Q: The target is the [ribosomal protein bS18]-alanine N-acetyltransferase from Alkalimonas, possibly one domain of it, and the binder is a nanobody. Residues are numbered sequentially along each chain shown.

Target: MLTIKPLTAAQLPDILSIEQQAAFAPWSLALFESCLAEDYFNFVLWDKDKLCGYYLAQQVLDEASLFNIVVAPAEQGKGFGRTLLQHMLQQAKQQYCHQVWLEVRASNTAAIALYQSAGFELTGRRKNYYQSSAGADDALVMSLKLSVS

Starting nanobody: QVQLVESGGGLVQAGDSLTLSCAASGRSILIYTMGWFRQHPGKEREFVASINGATGSTYYADSVKGRFTISRDDVKNMVYLQMNSLKPEDTAVYYCAAGNLILGGDNAEYYDYWGQGTQVTVSS

Predicted complex (target, then binder):
Amino acid sequence: MLTIKPLTAAQLPDILSIEQQAAFAPWSLALFESCLAEDYFNFVLWDKDKLCGYYLAQQVLDEASLFNIVVAPAEQGKGFGRTLLQHMLQQAKQQYCHQVWLEVRASNTAAIALYQSAGFELTGRRKNYYQSSAGADDALVMSLKLSVS
Amino acid sequence: QVQLVESGGGLVQAGDSLTLSCAASGRSILIYTMGWFRQHPGKEREFVASINGATGSTYYADSVKGRFTISRDDVKNMVYLQMNSLKPEDTAVYYCAAGNLILGGDNAEYYDYWGQGTQVTVSS
Repeated sequence: MLTIKPLTAAQLPDILSIEQQAAFAPWSLALFESCLAEDYFNFVLWDKDKLCGYYLAQQVLDEASLFNIVVAPAEQGKGFGRTLLQHMLQQAKQQYCHQVWLEVRASNTAAIALYQSAGFELTGRRKNYYQSSAGADDALVMSLKLSVS
Repeated sequence: QVQLVESGGGLVQAGDSLTLSCAASGRSILIYTMGWFRQHPGKEREFVASINGATGSTYYADSVKGRFTISRDDVKNMVYLQMNSLKPEDTAVYYCAAGNLILGGDNAEYYDYWGQGTQVTVSS
């Protein structure tokens, strides 16, 4: 039974473990804690008692930004990324946001495909934005216009 | 709302080094892209450097690459600009700014919070 519920501080230990395993550039505890403010809407996907994934997003005026979306490695390949993304878009629409923004590594072809299938369009590119010992990677800025609800 | 206060400006000679500091309060710098901008006399503000709060990724204007380094201290909620090999052309008022974590970068319009600025003067 899949449920999506607000992310609270109680989940942060498990989320940090997943973040370290799954994320390309894992967020710190301090960053997660900073997102527990009222201008954020953050949610966790559960399969019964199992934490499968999460997202963190911010609303400023009538625009939303998706800052982080992660599926636990053991739960990948089950469509949970799409499930979380669709939930985030519906939350933004219910809050009267007219546009959603995100940023993605240019090399993350699976995420880009997911975002494009949801209607996101490329709106910008930052060359060599991501730096690592393996080299540089561009950042793509993508956006989706939401219909007025 | 984040509040930003710059410090460390002054008069130096060409070739010198200088470190600017930006103290942030009210909100964590981790949720912003933090930037340094500068304004030469009679000109519009121009981008100098930025650092993404979440990833730590940095970006620099071509005119300062290799000479300037942006960094941060998440515990003290501070952003720094190390300026090496200073030139008279670097003379400007330097501003610390906080912008949208995604949209922030080299475009000042995406920065919502600004400090009051600190003067840097580089004599020949």

A: Everything said here about structure or effect is computed, not measured: each outcome rests on how a structure prediction model scores the interface.

Q: Take the first variant, Ala54Arg, in CDR2 of the binder. How does it compare with the starting design?

A: Likely impaired relative to the starting design, by the prediction. Ala54 is a small residue resting against the target's Trp27, in a loop. With arginine there, the model gives no placement reliable enough to read contacts from. A plausible reason is that a long, charged side chain fits poorly where a methyl group sat. The starting design remains the current lead.

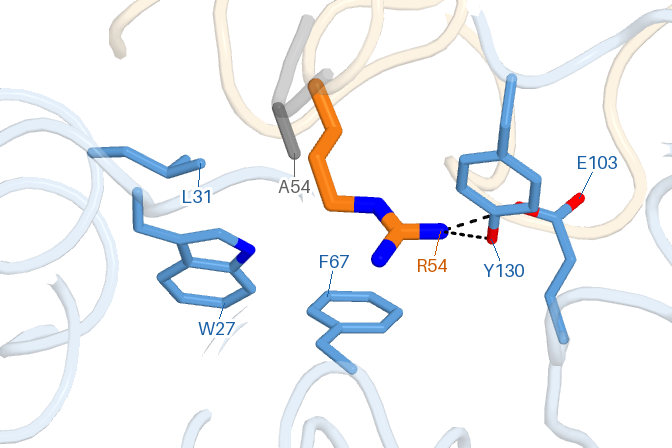
Ala54Arg close-up, with the old side chain in gray, the new one in orange and target residues Trp27, Leu31, Phe67, Glu103 and Tyr130 in blue. Throughout, dashed lines are the polar contacts of just the one model drawn; the text counts only contacts that most of the models share.

Q: Could Ile31Leu, in CDR1, give the binder a tighter hold on the target?

A: No, a much looser hold is predicted. Ile31 lies against the target's Ser34, on a helix. Leucine has the same size and the same greasy character, yet the model no longer settles on a dependable arrangement. The two differ only in where the side chain branches, so shape may matter here, though without a reliable pose that stays a guess. The current lead is unchanged.

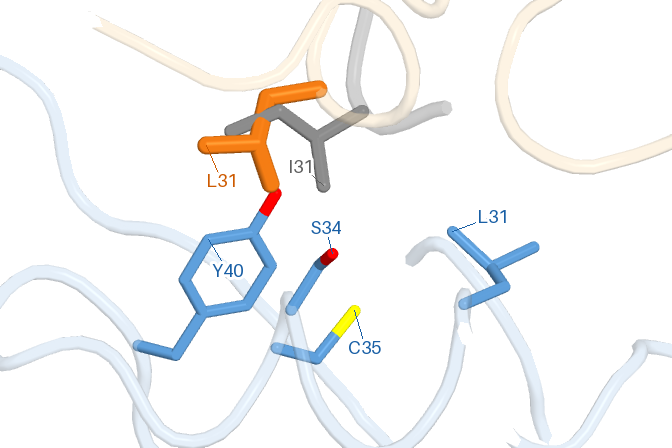
Ile31Leu close-up, with target residues Leu31, Ser34, Cys35 and Tyr40.

Q: Next is Gly104Asn, in CDR3. Tighter, looser or the same?

A: Looser, and by a large margin, in the prediction. Gly104 has no side chain; it contributes a hydrogen bond from its own backbone to the target's Arg126, on a strand. Asparagine also has a backbone, so that bond isn't ruled out in principle, but the model finds no trustworthy pose in which to check it. The added side chain may simply be unwelcome in so close a spot. The swap is dropped.

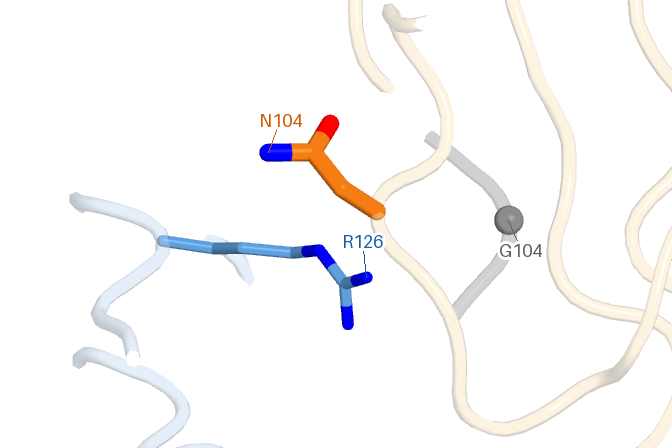
Gly104Asn close-up, with the variant laid onto the earlier design's pose and target residue Arg126 shown.

Q: What about the neighbour, Leu103Arg? Leu103 sits against the target's Trp101 and has a backbone hydrogen bond to Arg126.

A: Likely comparable to the current lead, according to the model. Arginine keeps both of those contacts and adds a salt bridge to the target's Glu63, a pairing of opposite charges. Elsewhere, the binder's Ala54 loses its contact with Trp27. A gain offset by a loss would fit a level result, but that is an inference. The swap is not carried forward.

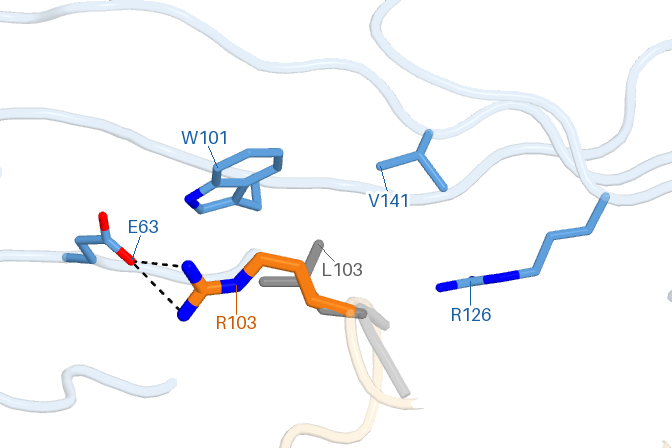
Leu103Arg close-up, with target residues Glu63, Trp101, Arg126 and Val141.

Q: Could Tyr110Arg give a tighter hold? Tyr110 is near the end of CDR3.

A: Yes, a tighter hold is predicted. Tyr110 has no steady contact with the target, whereas Arg110 forms a salt bridge with Glu63. Ala54 again loses its touch on Trp27, but this time the balance comes out favorable. The likely reason is that a positive charge now answers Glu63's negative one from a position that had little to lose. Tyr110Arg is carried forward, and the design containing it is the current lead.

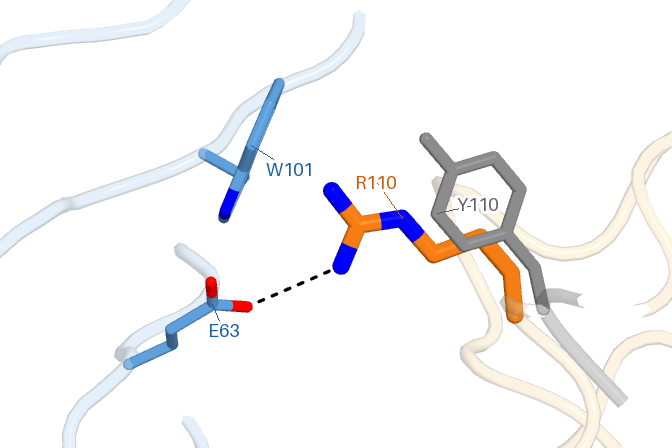
Tyr110Arg close-up, with target residues Glu63 and Trp101.

Q: With Arg110 in place, what is the verdict on Tyr59Asn, in CDR2?

A: The same binding, as far as the model can tell. Tyr59 lies against the target's Tyr129, a loop residue, and the smaller, polar asparagine makes no steady contact at all. Losing an aromatic contact at no predicted cost suggests that Tyr59 contributes little. The current lead keeps its tyrosine.

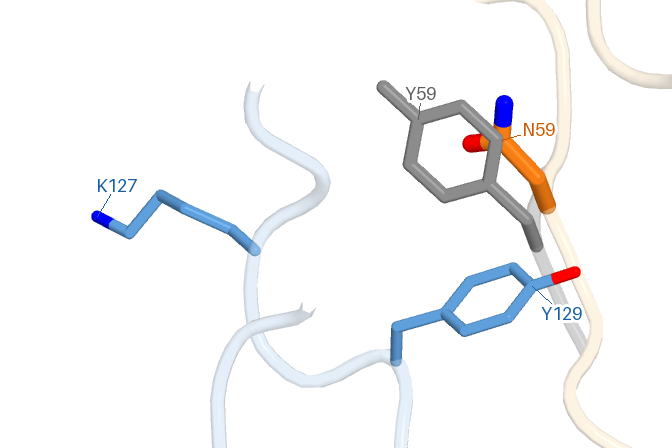
Tyr59Asn close-up, with target residues Lys127 and Tyr129.

Q: And Ser57Asn, also facing Tyr129? Serine's side chain hydrogen-bonds to the backbone of that tyrosine and rests against it.

A: Likely comparable to the current lead, by the prediction. Asparagine is larger but still polar, and it reproduces both contacts: the side-chain hydrogen bond to Tyr129's backbone and the packing against the residue. Like replaces like, which probably explains the flat result. Ser57 stays.

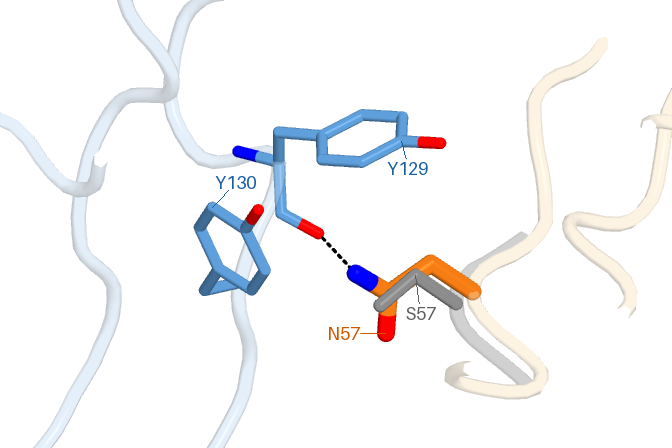
Ser57Asn close-up, with target residues Tyr129 and Tyr130.

Q: Could Asn52Leu, another CDR2 swap toward Tyr129, tighten the hold?

A: No, a looser hold is predicted. In the current lead Asn52 makes only marginal contact with Tyr129, and Leu52 settles against it more fully. Further contacts appear too: the binder's Asn100 reaches Phe67 and Leu101 reaches Trp27. On the debit side, Ile102 loses its contact with Ser65. That loss might matter, but the contact list as a whole doesn't explain the decline. Asn52 is retained.

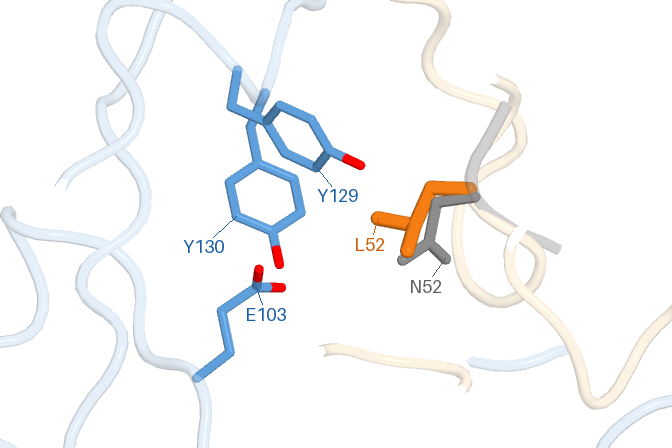
Asn52Leu close-up, with target residues Glu103, Tyr129 and Tyr130.

Q: Ile102Val trims a CDR3 side chain that touches the target's Ser65, Phe67, Leu102 and Glu103. Tighter, looser or the same?

A: Looser, in the model's estimate. Valine keeps all those contacts and the backbone hydrogen bond to Arg126, and it is also listed against Trp101, while Ala54 regains Trp27. Nothing in the contacts accounts for the drop. Valine is slightly smaller than isoleucine, so it may fill the space less well, but that is only a possibility. The current lead keeps Ile102.

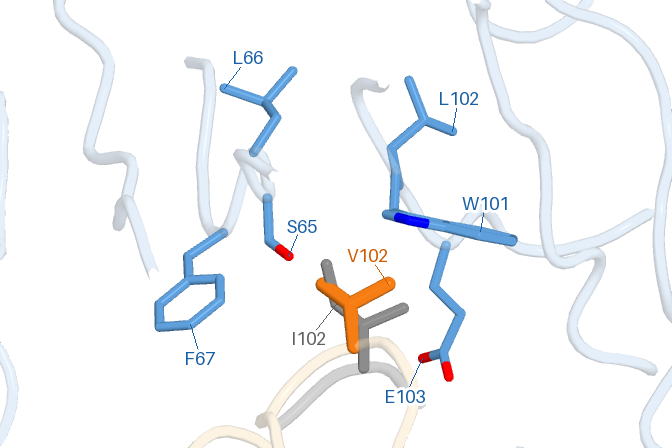
Ile102Val close-up, with target residues Ser65, Leu66, Phe67, Trp101, Leu102 and Glu103.

Q: Ala54Arg comes up again, now alongside Arg110. Does the new background change its effect?

A: Likely impaired relative to the current lead, so the prediction points the same way as before. This time there is a pose to read. Ala54 only grazes Trp27 and Leu31 of the target; Arg54 lies firmly against both and forms a salt bridge with Glu103, and the binder's Asn52 comes to rest on Tyr129. On paper that is a richer interface, so the contacts don't explain the lower ranking. The extra bulk may carry a cost they don't show. Ala54 stays.

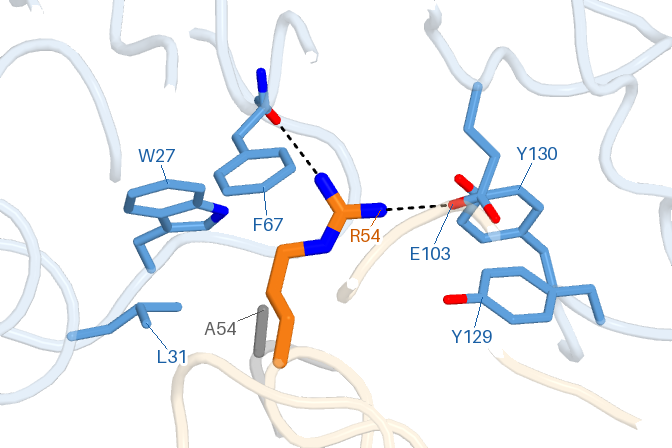
Ala54Arg close-up in the Arg110 background, with target residues Trp27, Leu31, Phe67, Glu103, Tyr129 and Tyr130.

Q: Would a smaller, uncharged side chain at the same place, Ala54Val, give a tighter hold?

A: No, the hold is predicted to be looser. Val54 sits more fully against Trp27 and Leu31 than alanine does, Ile31 gains Tyr40, and the binder's Ser28 gains a hydrogen bond to Ser34. The result still falls, again without a cause visible in the contacts. Since valine carries no charge, charge alone can't be the problem at this position; size is the feature it shares with arginine. The current lead is unchanged.

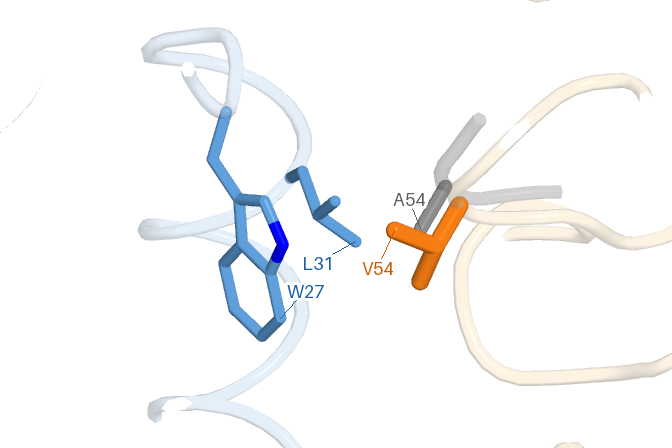
Ala54Val close-up, with target residues Trp27 and Leu31.

Q: What is the verdict on Asn100Phe, in CDR3? Asn100 hydrogen-bonds to the target's Ser65.

A: Looser, and heavily so, by the prediction. Phenylalanine's side chain can't form a hydrogen bond of that kind, and it is much bulkier. Either change could be responsible, and the model offers no dependable pose to decide between them. Asn100 remains in the current lead.

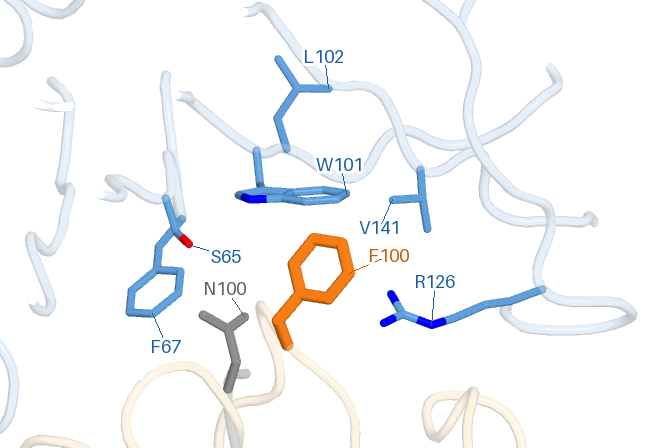
Asn100Phe close-up, with target residues Ser65, Phe67, Trp101, Leu102, Arg126 and Val141.

Q: Back to position 57 with Ser57Ala, which removes the hydroxyl group. What is expected?

A: Likely comparable to the current lead, in the model's view. Ala57 loses the hydrogen bond to Tyr129's backbone but still rests against that residue, and Ile31 picks up Tyr40. Taken with the asparagine variant, this suggests that the hydrogen bond isn't essential to the predicted binding. The serine is kept.

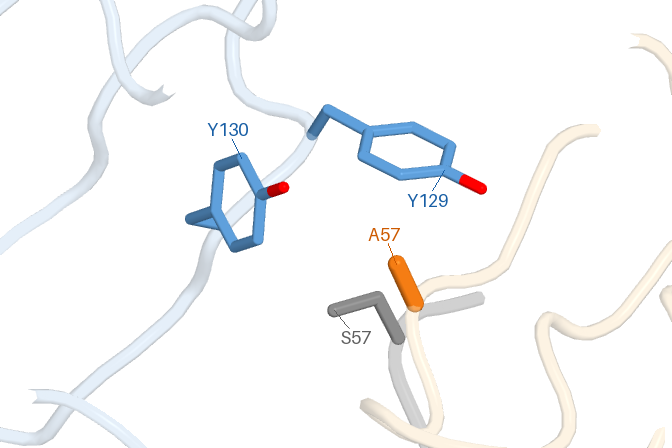
Ser57Ala close-up, with target residues Tyr129 and Tyr130.

Q: Could Leu103Val, a shorter greasy side chain against Trp101, improve the hold?

A: No, a looser hold is predicted. Val103 still touches Trp101, but the backbone hydrogen bond to Arg126 is gone. New contacts arise elsewhere: Ile31 with Tyr40, Asn52 with Tyr129, and Ile102 with Trp101. The lost bond or the reduced size could lie behind the decline; arginine, which came out level here, is long and kept the bond. Leu103 stays.

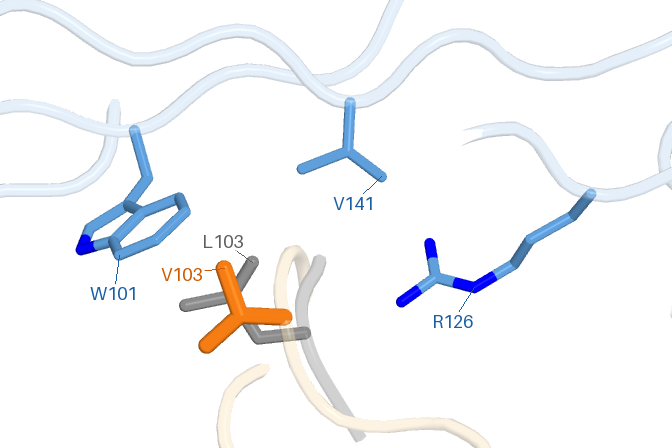
Leu103Val close-up, with target residues Trp101, Arg126 and Val141.

Q: And Gly105Leu, two positions along in CDR3? Gly105 makes only slight contact with Arg126.

A: Tighter, by the prediction. Leu105 lies against both Arg126 and Tyr129, and Ile31 also gains Tyr40. A glycine offers almost no surface, so a greasy side chain here probably covers target surface that was left open. Gly105Leu is carried forward and joins Tyr110Arg in the current lead.

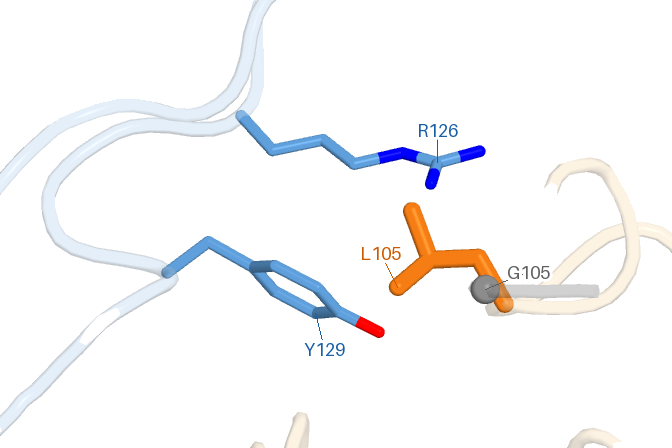
Gly105Leu close-up, with target residues Arg126 and Tyr129.

Q: Which design stands as the overall best?

A: The one with both Tyr110Arg and Gly105Leu. It is predicted to be far better than the starting nanobody, though its modelled interface carries only moderate confidence.

Final design: QVQLVESGGGLVQAGDSLTLSCAASGRSILIYTMGWFRQHPGKEREFVASINGATGSTYYADSVKGRFTISRDDVKNMVYLQMNSLKPEDTAVYYCAAGNLILGLDNAERYDYWGQGTQVTVSS

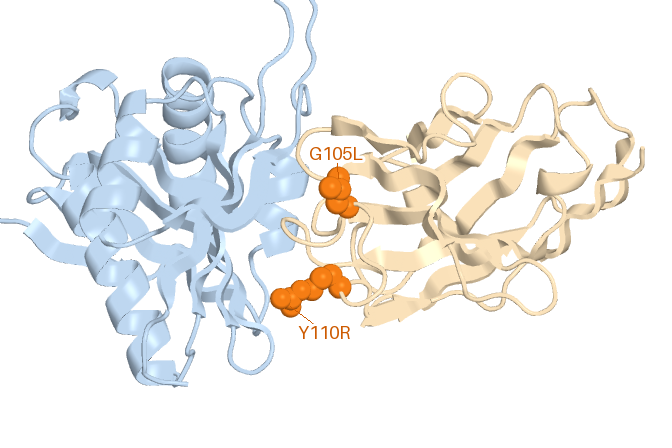
The whole final complex, with the target in pale blue, the binder in pale orange, and the side chains that differ from the start as orange spheres.

Q: What, then, does this target want from a binder?

A: The predictions favor a greasy CDR3 centre flanked by well-placed charges. Leu101, Ile102 and Leu103 cover the target's Phe67 and Trp101 region. Ile102 is best left alone, since even valine ranks lower, while position 103 accepts leucine or arginine but not the shorter valine. Leu105 adds cover over Arg126 and Tyr129.

For charge, the target's Glu63 favors an arginine, and position 110 is the better place for it: the same salt bridge from position 103 brought no gain. Arg27 pairs with Asp39 in the final model, as Leu30 does with Ala30 and Leu31, but neither binder residue was varied, so their importance is untested.

Some places call for restraint. Position 54 favors small alanine over valine or arginine, even when the larger residues add contacts. Ile31, Gly104 and Asn100 each fared much worse with the single replacement tried, so they are best kept. Asn52 is preferred to leucine. Around Tyr129, positions 57 and 59 look tolerant, which makes them poor places to seek large gains but reasonable ones to change for other reasons.

The broader lesson is that more contacts don't guarantee a better prediction. The two swaps that helped both put a suitable side chain where the binder had been making little or no use of the target.